Engineer: The target is an Immunity protein 35 domain-containing protein from Chloroflexota, possibly just one domain of it: MSVQAQELKRLAEKVLSDLGVTDYSELQLTYALKVEGKWRVSFDYGHRGGFASATTRKLGSFAADAKSGEIEGMWLDRSWK

The starting antibody Fv, with heavy (HC) and light (LC) chains each numbered sequentially: VH: EVQLVESGGGLVQPGGSLRLSCAASGLTSSDPDTRWVRQAPGKGLEWVSLIDYDNGKGYADSVKGRFIISRHNSKNILYLQMNSLRAEDTAVYFCARFDLRRQDRVWGQGTAVTVSA VL: DIQLTQSPSFLSASVGDRVTITCRASQGSKYLFAWYQQKPGRAPKLLIYAADRLQSGVPSRFSGSGSGTVFTLTISSLQPEDFATYYCQQHHDETITFGQGTKLEIK

Predicted complex (target, then binder):
């Protein structure tokens, strides 16, 4: 069974875990597109770098195969460069 | 700030062809997709096509096999090649680019296409 | 394949009114869903994404909600600049679909 839209948040959490980011809050999808059998997803999350830093949001992005769910690329930053 | 300008619209006979362009000006942000959306006179919005940052492409069923979306080598110009045009293709064509930094879809002001004998 | 049916197609209301526009999908709500505003002769503007998230710079009188196959856009107190046509939009299985639109006119 292919990856459905409701599973994308779980994949985003896996991306953060795979990149060693475990202390975060309120992950939210900001963009998703399925094209030619692949998901393109962006999300933001709260960075806990300080006592009151819940207001700091960082971006993450990934590409995944829609059939297998395999992560084919991931980035933590402001852009898809 | 990215601004989009569509061009290439005009009057064309049924069965003819037309190529639309969508040019981005200003500082370019990363752009996960750009879309063509059309609006026939007095009608609603209809998605036509999209292209993602990795040249993945999508088409509405109404245009598959007739329209081809592509990207110029510079990646600041997007094309929509429209072939075998029909009267129902008459519309204002907008391009709409997702601006990841703003988390917003940025639209041009559109270019008009009229398909009439 | 996906059909979005908006209701009402036309709505006449006064400044200060609360209005609700409904969009029904022919398939489930697991798809990405957005609301757009369009004024005559202008390009559409994104208001709500992910069914209930307010786009930056959009006034808080706009809100979205939805579950299952039914989604709503609510404007809590109409302002003169809110008279426009509103469209819902859904992304499903590589296709993007718009509702037919709701024209909101001054009473």

Analyst: All structures and binding outcomes here are computed predictions, not measurements.

Engineer: What do you predict for target engagement after HC Asp31 to Phe, HC Gln103 to His, HC Arg105 to Gln and LC Asp52 to Thr?

Analyst: Probably stronger engagement, so this design becomes the reference. HC His103 hydrogen-bonds to and rests against target Thr30, as glutamine did; the other new residues make no lasting contact. The pose shifts: HC Arg35 and Leu100 reach target Tyr31, Leu100's backbone bonds to target Ser42, and HC Pro32 and Asp33 lose packing. No single mutation can take the credit.

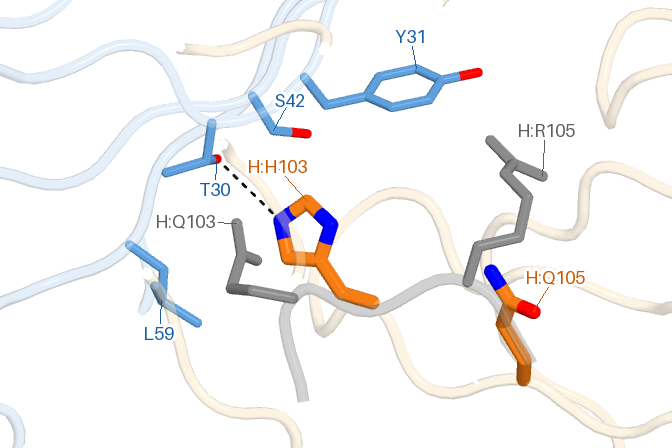
HC Gln103 to His and Arg105 to Gln near target Thr30 and Tyr31, with old side chains gray, new ones orange and target residues blue. Dashes in these pictures mark polar contacts in a single prediction; some don't hold up in repeat predictions, and the text doesn't count them.

Engineer: Do HC Asp33 to Gly, HC Lys57 to Ala, LC Asp93 to Ile and LC Glu94 to Gly help, hurt or make no difference?

Analyst: They hurt predicted binding badly, and no reliable pose emerges. In the reference, HC Asp33 hydrogen-bonds to target Tyr31, HC Lys57 makes a backbone bond with target Glu36, and both LC acids lie against target Lys34. Removing four charged side chains while adding two flexible glycines may unsettle the loops.

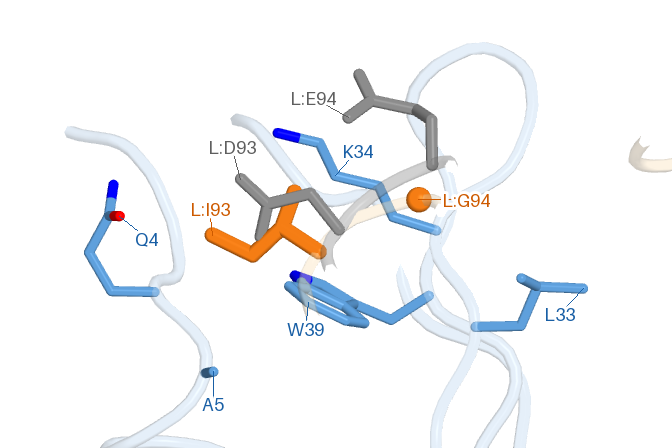
LC Asp93 to Ile and Glu94 to Gly near target Leu33, Lys34 and Trp39.

Engineer: Does the antibody attach better after HC His103 to Gln and LC Tyr31 to Phe?

Analyst: No, it is predicted to attach far less well. HC Gln103 keeps the hydrogen bond to target Thr30 but not the packing. LC Phe31, lacking a hydroxyl, gives up the bond to target Ala5's backbone and also leaves Thr30. Thinner coverage of that threonine may contribute.

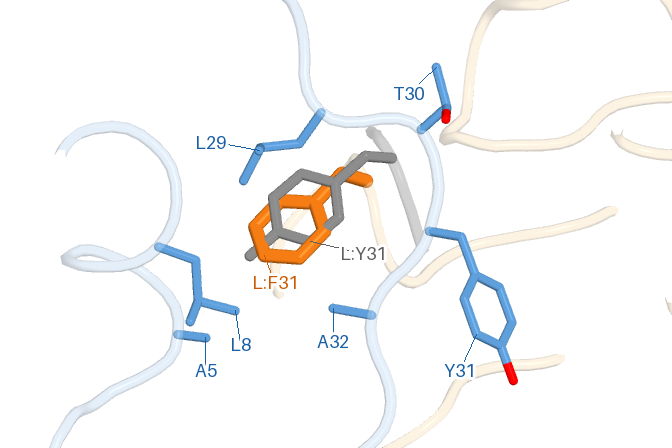
LC Tyr31 to Phe beside target Ala5, Leu29, Thr30 and Ala32.

Engineer: Is binding preserved, improved or reduced following LC His91 to Gln and LC Asp93 to Glu?

Analyst: Preserved, by prediction, and the reference stands. In the third LC loop, Gln91 trades packing on target Leu33 for a hydrogen bond to target Ala32's backbone. The longer Glu93 forms a salt bridge with target Lys34 and touches Trp39. The added contacts bring no clear gain.

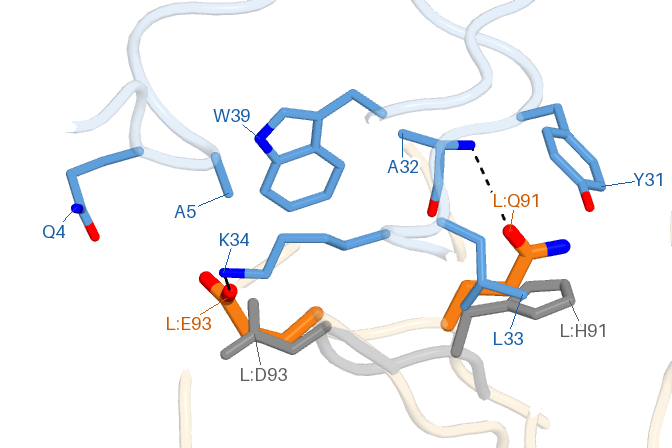
LC His91 to Gln and Asp93 to Glu near target Ala32, Leu33, Lys34 and Trp39.

Engineer: What should LC Tyr31 to Phe with LC Glu94 to Ser do to engagement?

Analyst: Probably weaken it. LC Phe31 again lacks the links to target Ala5 and Thr30. The short LC Ser94 bonds to target Lys34's backbone instead of packing against the residue. LC Asp93 gains a salt bridge to that lysine, apparently without compensating.

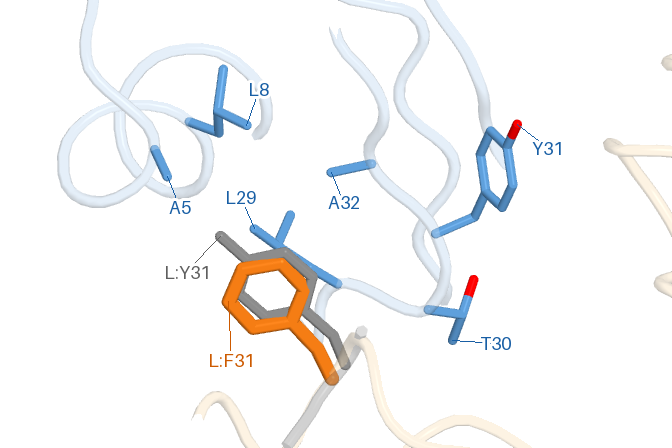
LC Tyr31 to Phe among target Ala5, Leu8, Leu29 and Thr30.

Engineer: How do you rate HC Arg35 to Trp, HC Lys57 to Asn, LC Tyr31 to Leu and LC Asp93 to Tyr?

Analyst: They hurt substantially in the model. HC Trp35 loses arginine's hydrogen bond to target Tyr31, LC Leu31 falls out of contact, and LC Tyr93 leaves target Lys34 for Ala5 and Trp39. HC Asn57 retains its backbone bond. The pose moves, perhaps to accommodate the two new rings.

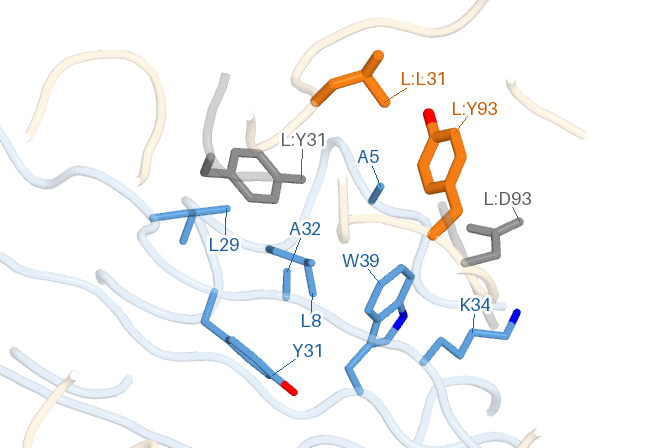
LC Asp93 to Tyr and Tyr31 to Leu near target Ala5, Lys34 and Trp39.

Engineer: Is attachment better with HC Leu50 to Phe, HC Arg102 to Lys, LC Ala50 to Thr and LC Arg53 to Tyr?

Analyst: No, it is expected to be much poorer, with no dependable pose. Tyrosine cannot reproduce LC Arg53's salt bridge to target Asp44. Larger residues may also crowd the spots where HC Leu50 meets target Leu33 and Val35 and LC Ala50 meets target Thr30.

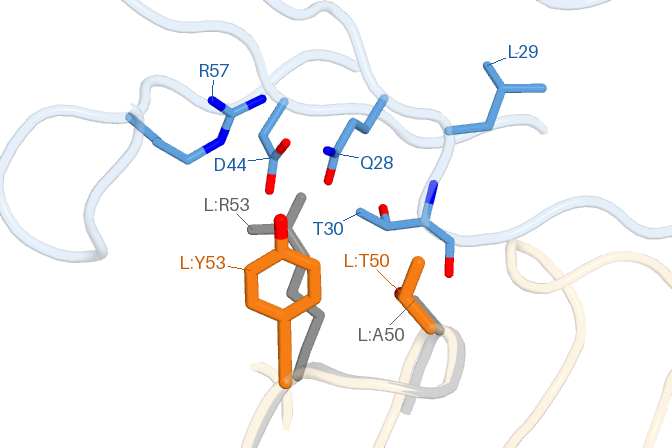
LC Arg53 to Tyr and Ala50 to Thr, laid onto the reference pose near target Gln28, Thr30 and Asp44.

Engineer: Is binding preserved, improved or reduced by HC Asp54 to Asn, HC His103 to Asn, LC Tyr31 to Asn and LC Asp93 to Glu?

Analyst: Predicted binding is preserved. HC Asn103 leaves target Thr30 for Leu59, LC Asn31 loses tyrosine's contacts, and HC position 54 still only grazes target Arg40. However, LC Leu32 now covers target Leu29, Thr30 and Tyr31, and LC Glu93 pairs with target Lys34. These gains may offset the losses.

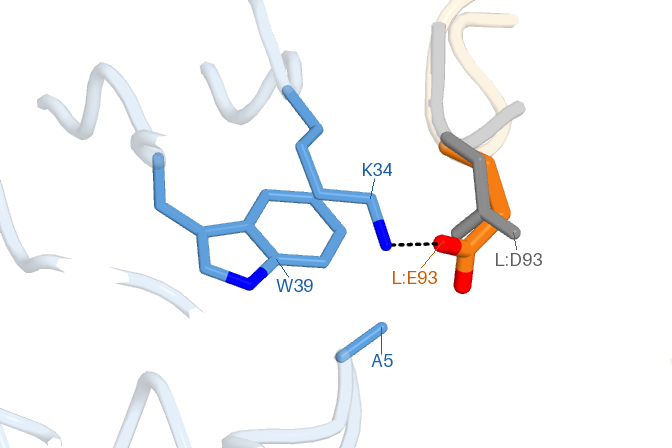
LC Asp93 to Glu beside target Lys34 and Trp39.

Engineer: What follows from HC Gly56 to Leu, HC Arg102 to Lys, LC Tyr49 to Val and LC Asp93 to Glu?

Analyst: Probably much weaker engagement. HC Leu56 adds packing on target Val35, Glu36 and Lys38, LC Val49 meets target Thr30, and LC Glu93 again pairs with target Lys34. HC Lys102 remains peripheral. LC Tyr31 loses its bond to target Ala5, but the contacts hardly explain so large a drop.

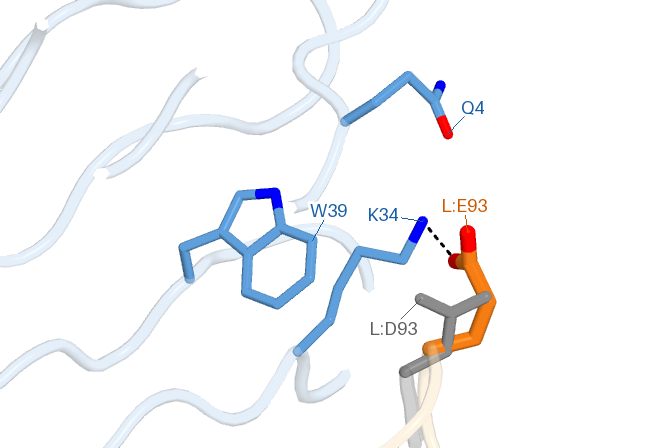
LC Asp93 to Glu with target Gln4, Lys34 and Trp39.

Engineer: Do HC Arg35 to Lys, HC Tyr53 to Trp, HC Asp54 to Glu and HC Leu100 to Phe help or hurt?

Analyst: They are neutral in the prediction. HC Phe100 spreads beyond target Tyr31 onto Arg40, Val41 and Ser61, and HC Glu54 bridges to target Arg40. Meanwhile HC Lys35 and Trp53 lose contact, and HC Asp33 no longer bonds to target Tyr31. The changes may cancel out.

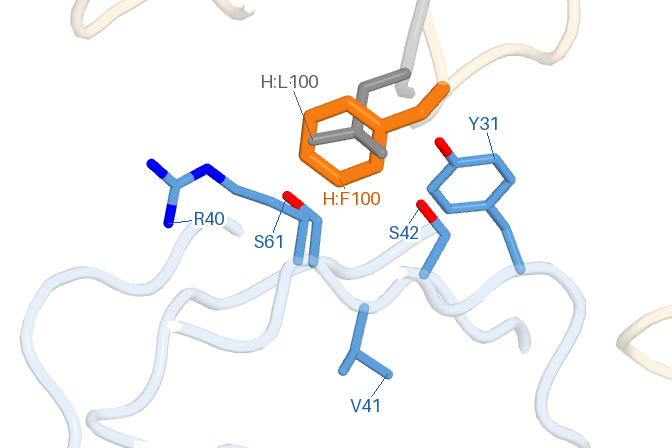
HC Leu100 to Phe near target Tyr31, Arg40, Val41 and Ser61.

Engineer: Does it attach better after HC Arg101 to Lys and LC Leu32 to Phe?

Analyst: No, the model has it attaching far less well. HC Lys101 still lies against target Trp75 but loses arginine's hydrogen bond to Ser61, so charge alone may not suffice. LC Phe32 touches more of the target, including Ala5, yet neighboring LC Tyr31 loses its bond there.

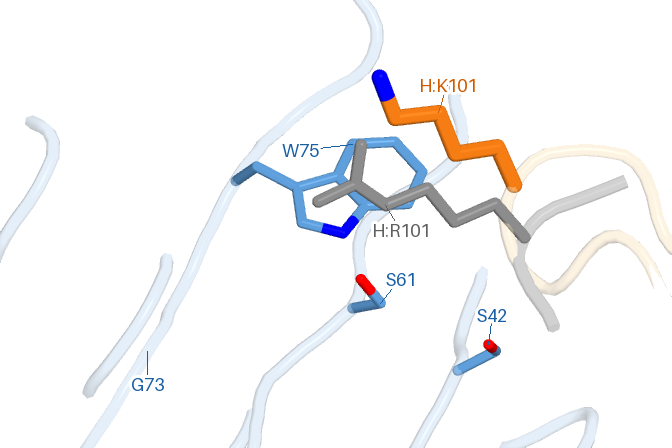
HC Arg101 to Lys near target Ser61 and Trp75.

Engineer: Is binding preserved, improved or reduced following HC Leu100 to Phe and LC Tyr31 to Phe?

Analyst: Improved, by prediction, and this becomes the reference. HC Phe100 keeps the packing on target Tyr31 and the backbone bond to Ser42. LC Phe31 now packs against target Ala5, Leu29, Thr30 and Ala32, a largely nonpolar patch. HC Asp54 gains a salt bridge to target Lys38, while HC Arg101 and Arg102 settle against target Ser61 and Trp75, respectively. Neither mutation was in a winning design before, so their benefit seems to depend on context.

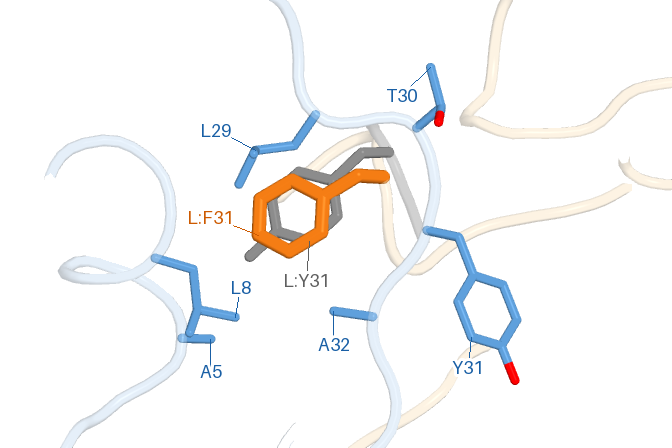
LC Tyr31 to Phe beside target Ala5, Leu29, Thr30 and Ala32.

Engineer: What do you predict for HC Asp52 to His and HC Arg102 to Asp?

Analyst: Probably weaker engagement. Two salt bridges disappear: HC Asp52 with target Arg40, and HC Arg102 with target Asp77. HC His52 still hydrogen-bonds to target Arg40, but HC Asp102 leaves target Trp75 and carries the same charge as Asp77. Poorer charge matching is a plausible cause.

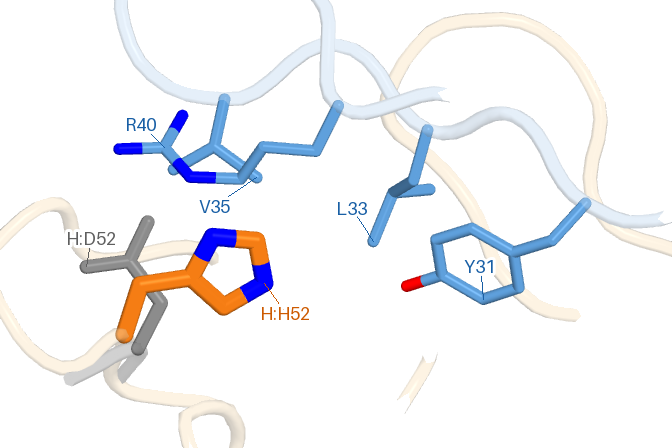
HC Asp52 to His near target Val35 and Arg40.

Engineer: How do HC Asp33 to Phe and HC Arg102 to Ile rate?

Analyst: They hurt predicted binding. HC Phe33 exchanges the hydrogen bond to target Tyr31 for packing on Leu33 and Arg40. HC Ile102 meets target Leu59 instead of Trp75 and Asp77. The added nonpolar contact apparently fails to replace the polar pairings.

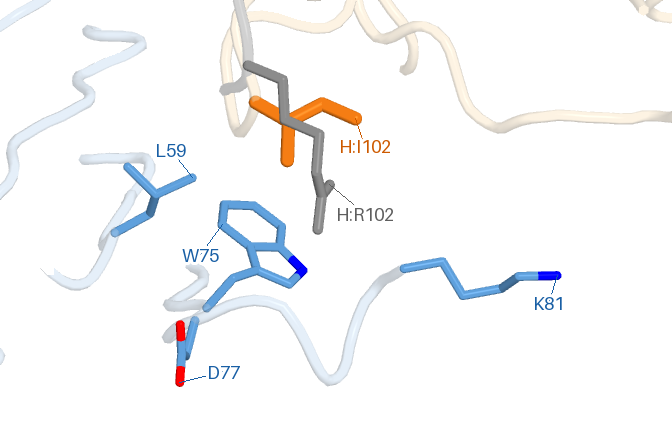
HC Arg102 to Ile near target Leu59, Trp75 and Asp77.

Engineer: Is attachment better with HC Arg102 to Thr and LC Glu94 to Ala?

Analyst: No, it is predicted to be far poorer. HC Thr102 loses hold of the target. LC Ala94 makes just a backbone bond with target Lys34, whereas glutamate lay along Lys34 and Val35 and bonded to Gly37's backbone. Both replacements may simply be too short.

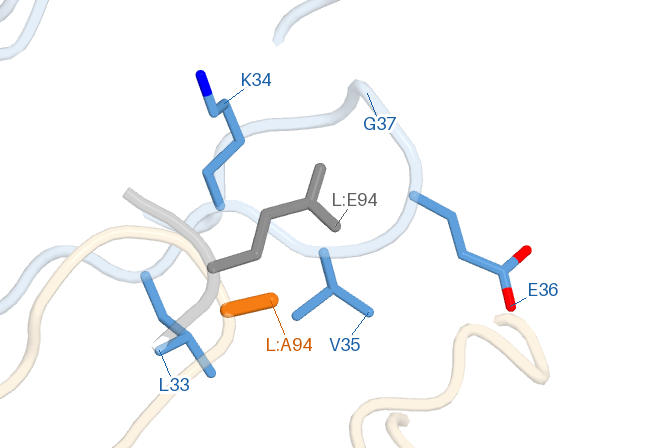
LC Glu94 to Ala beside target Lys34, Val35 and Gly37.

Engineer: Is binding preserved, improved or reduced by HC Asp52 to Glu, HC Gly56 to Met, LC Phe31 to Lys and LC Leu32 to Met?

Analyst: Reduced, in the model. HC Glu52 keeps the salt bridge to target Arg40, and HC Met56 adds packing on target Val35 and Glu36. LC Lys31 mostly abandons the nonpolar patch, which likely suits a charge poorly, and LC Met32 moves from target Ala32 to Thr30 and Tyr31.

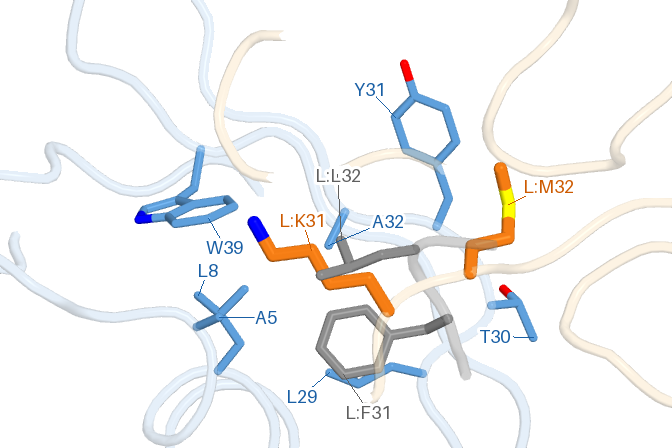
LC Phe31 to Lys and Leu32 to Met near target Ala5, Thr30, Tyr31 and Ala32.

Engineer: What should HC Asp52 to Ser, HC Asn55 to His, HC Arg101 to Lys and LC Phe31 to Leu do?

Analyst: Probably weaken engagement. HC Ser52 hydrogen-bonds to target Arg40 without pairing charges, HC Lys101 again misses target Ser61, and LC Leu31 loses target Ala5 and Thr30. HC position 55 stays marginal. Several small losses may add up.

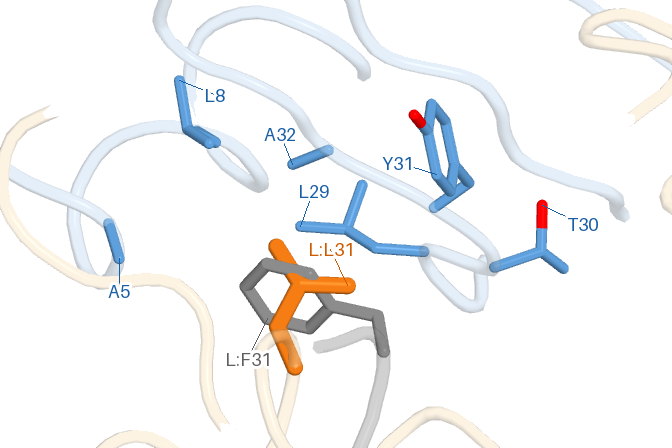
LC Phe31 to Leu near target Ala5, Leu29, Thr30 and Ala32.

Engineer: Do LC Arg53 to His and LC Ile96 to Tyr help or hurt?

Analyst: They are predicted to hurt severely. LC His53 swaps the salt bridge to target Asp44 for a hydrogen bond and loses target Gln28. That seems to outweigh escaping the like charge of target Arg57. LC Tyr96 keeps contact with target Leu33 and bonds to Tyr31, though its bulk could also be a burden.

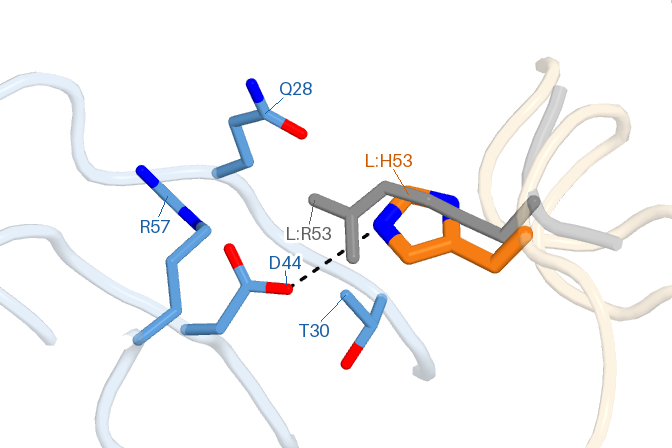
LC Arg53 to His near target Gln28, Asp44 and Arg57.

Engineer: Which design is best overall?

Analyst: The one combining HC Asp31 to Phe, Leu100 to Phe, Gln103 to His and Arg105 to Gln with LC Tyr31 to Phe and Asp52 to Thr. Its modelled interface is confident, and its predicted binding is far better than the starting design's: VH: EVQLVESGGGLVQPGGSLRLSCAASGLTSSFPDTRWVRQAPGKGLEWVSLIDYDNGKGYADSVKGRFIISRHNSKNILYLQMNSLRAEDTAVYFCARFDFRRHDQVWGQGTAVTVSA VL: DIQLTQSPSFLSASVGDRVTITCRASQGSKFLFAWYQQKPGRAPKLLIYAATRLQSGVPSRFSGSGSGTVFTLTISSLQPEDFATYYCQQHHDETITFGQGTKLEIK

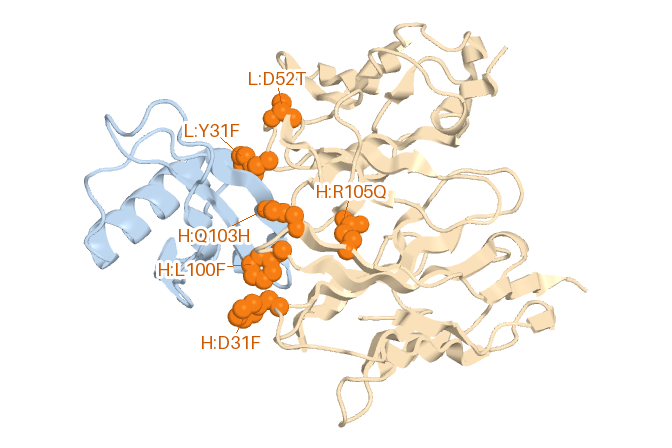
The final complex, with the target pale blue, the antibody pale orange and changed side chains as orange spheres.

Engineer: What does this target want from a binder?

Analyst: The predictions favor covering the target strand from Gln28 to Val35. Phenylalanines at HC 100 and LC 31 work together, one on target Tyr31 and the other on Ala5, Leu29, Thr30 and Ala32. HC His103 holds target Thr30, and HC Asp33 and Arg35 hydrogen-bond to target Tyr31.

Around that core, they favor matched charges: HC Asp52 and Asp54 at target Arg40, LC Asp93 or Glu93 at target Lys34, and LC Glu94 alongside. Arginine is preferred at LC 53 for target Asp44, HC 101 for target Ser61 and Trp75, and HC 102 for target Asp77.

They argue against replacing those arginines, even with lysine, shortening LC Glu94, or enlarging HC Gly56 and LC Leu32 merely to add contacts. Every design changes several residues at once, so these preferences remain inferences.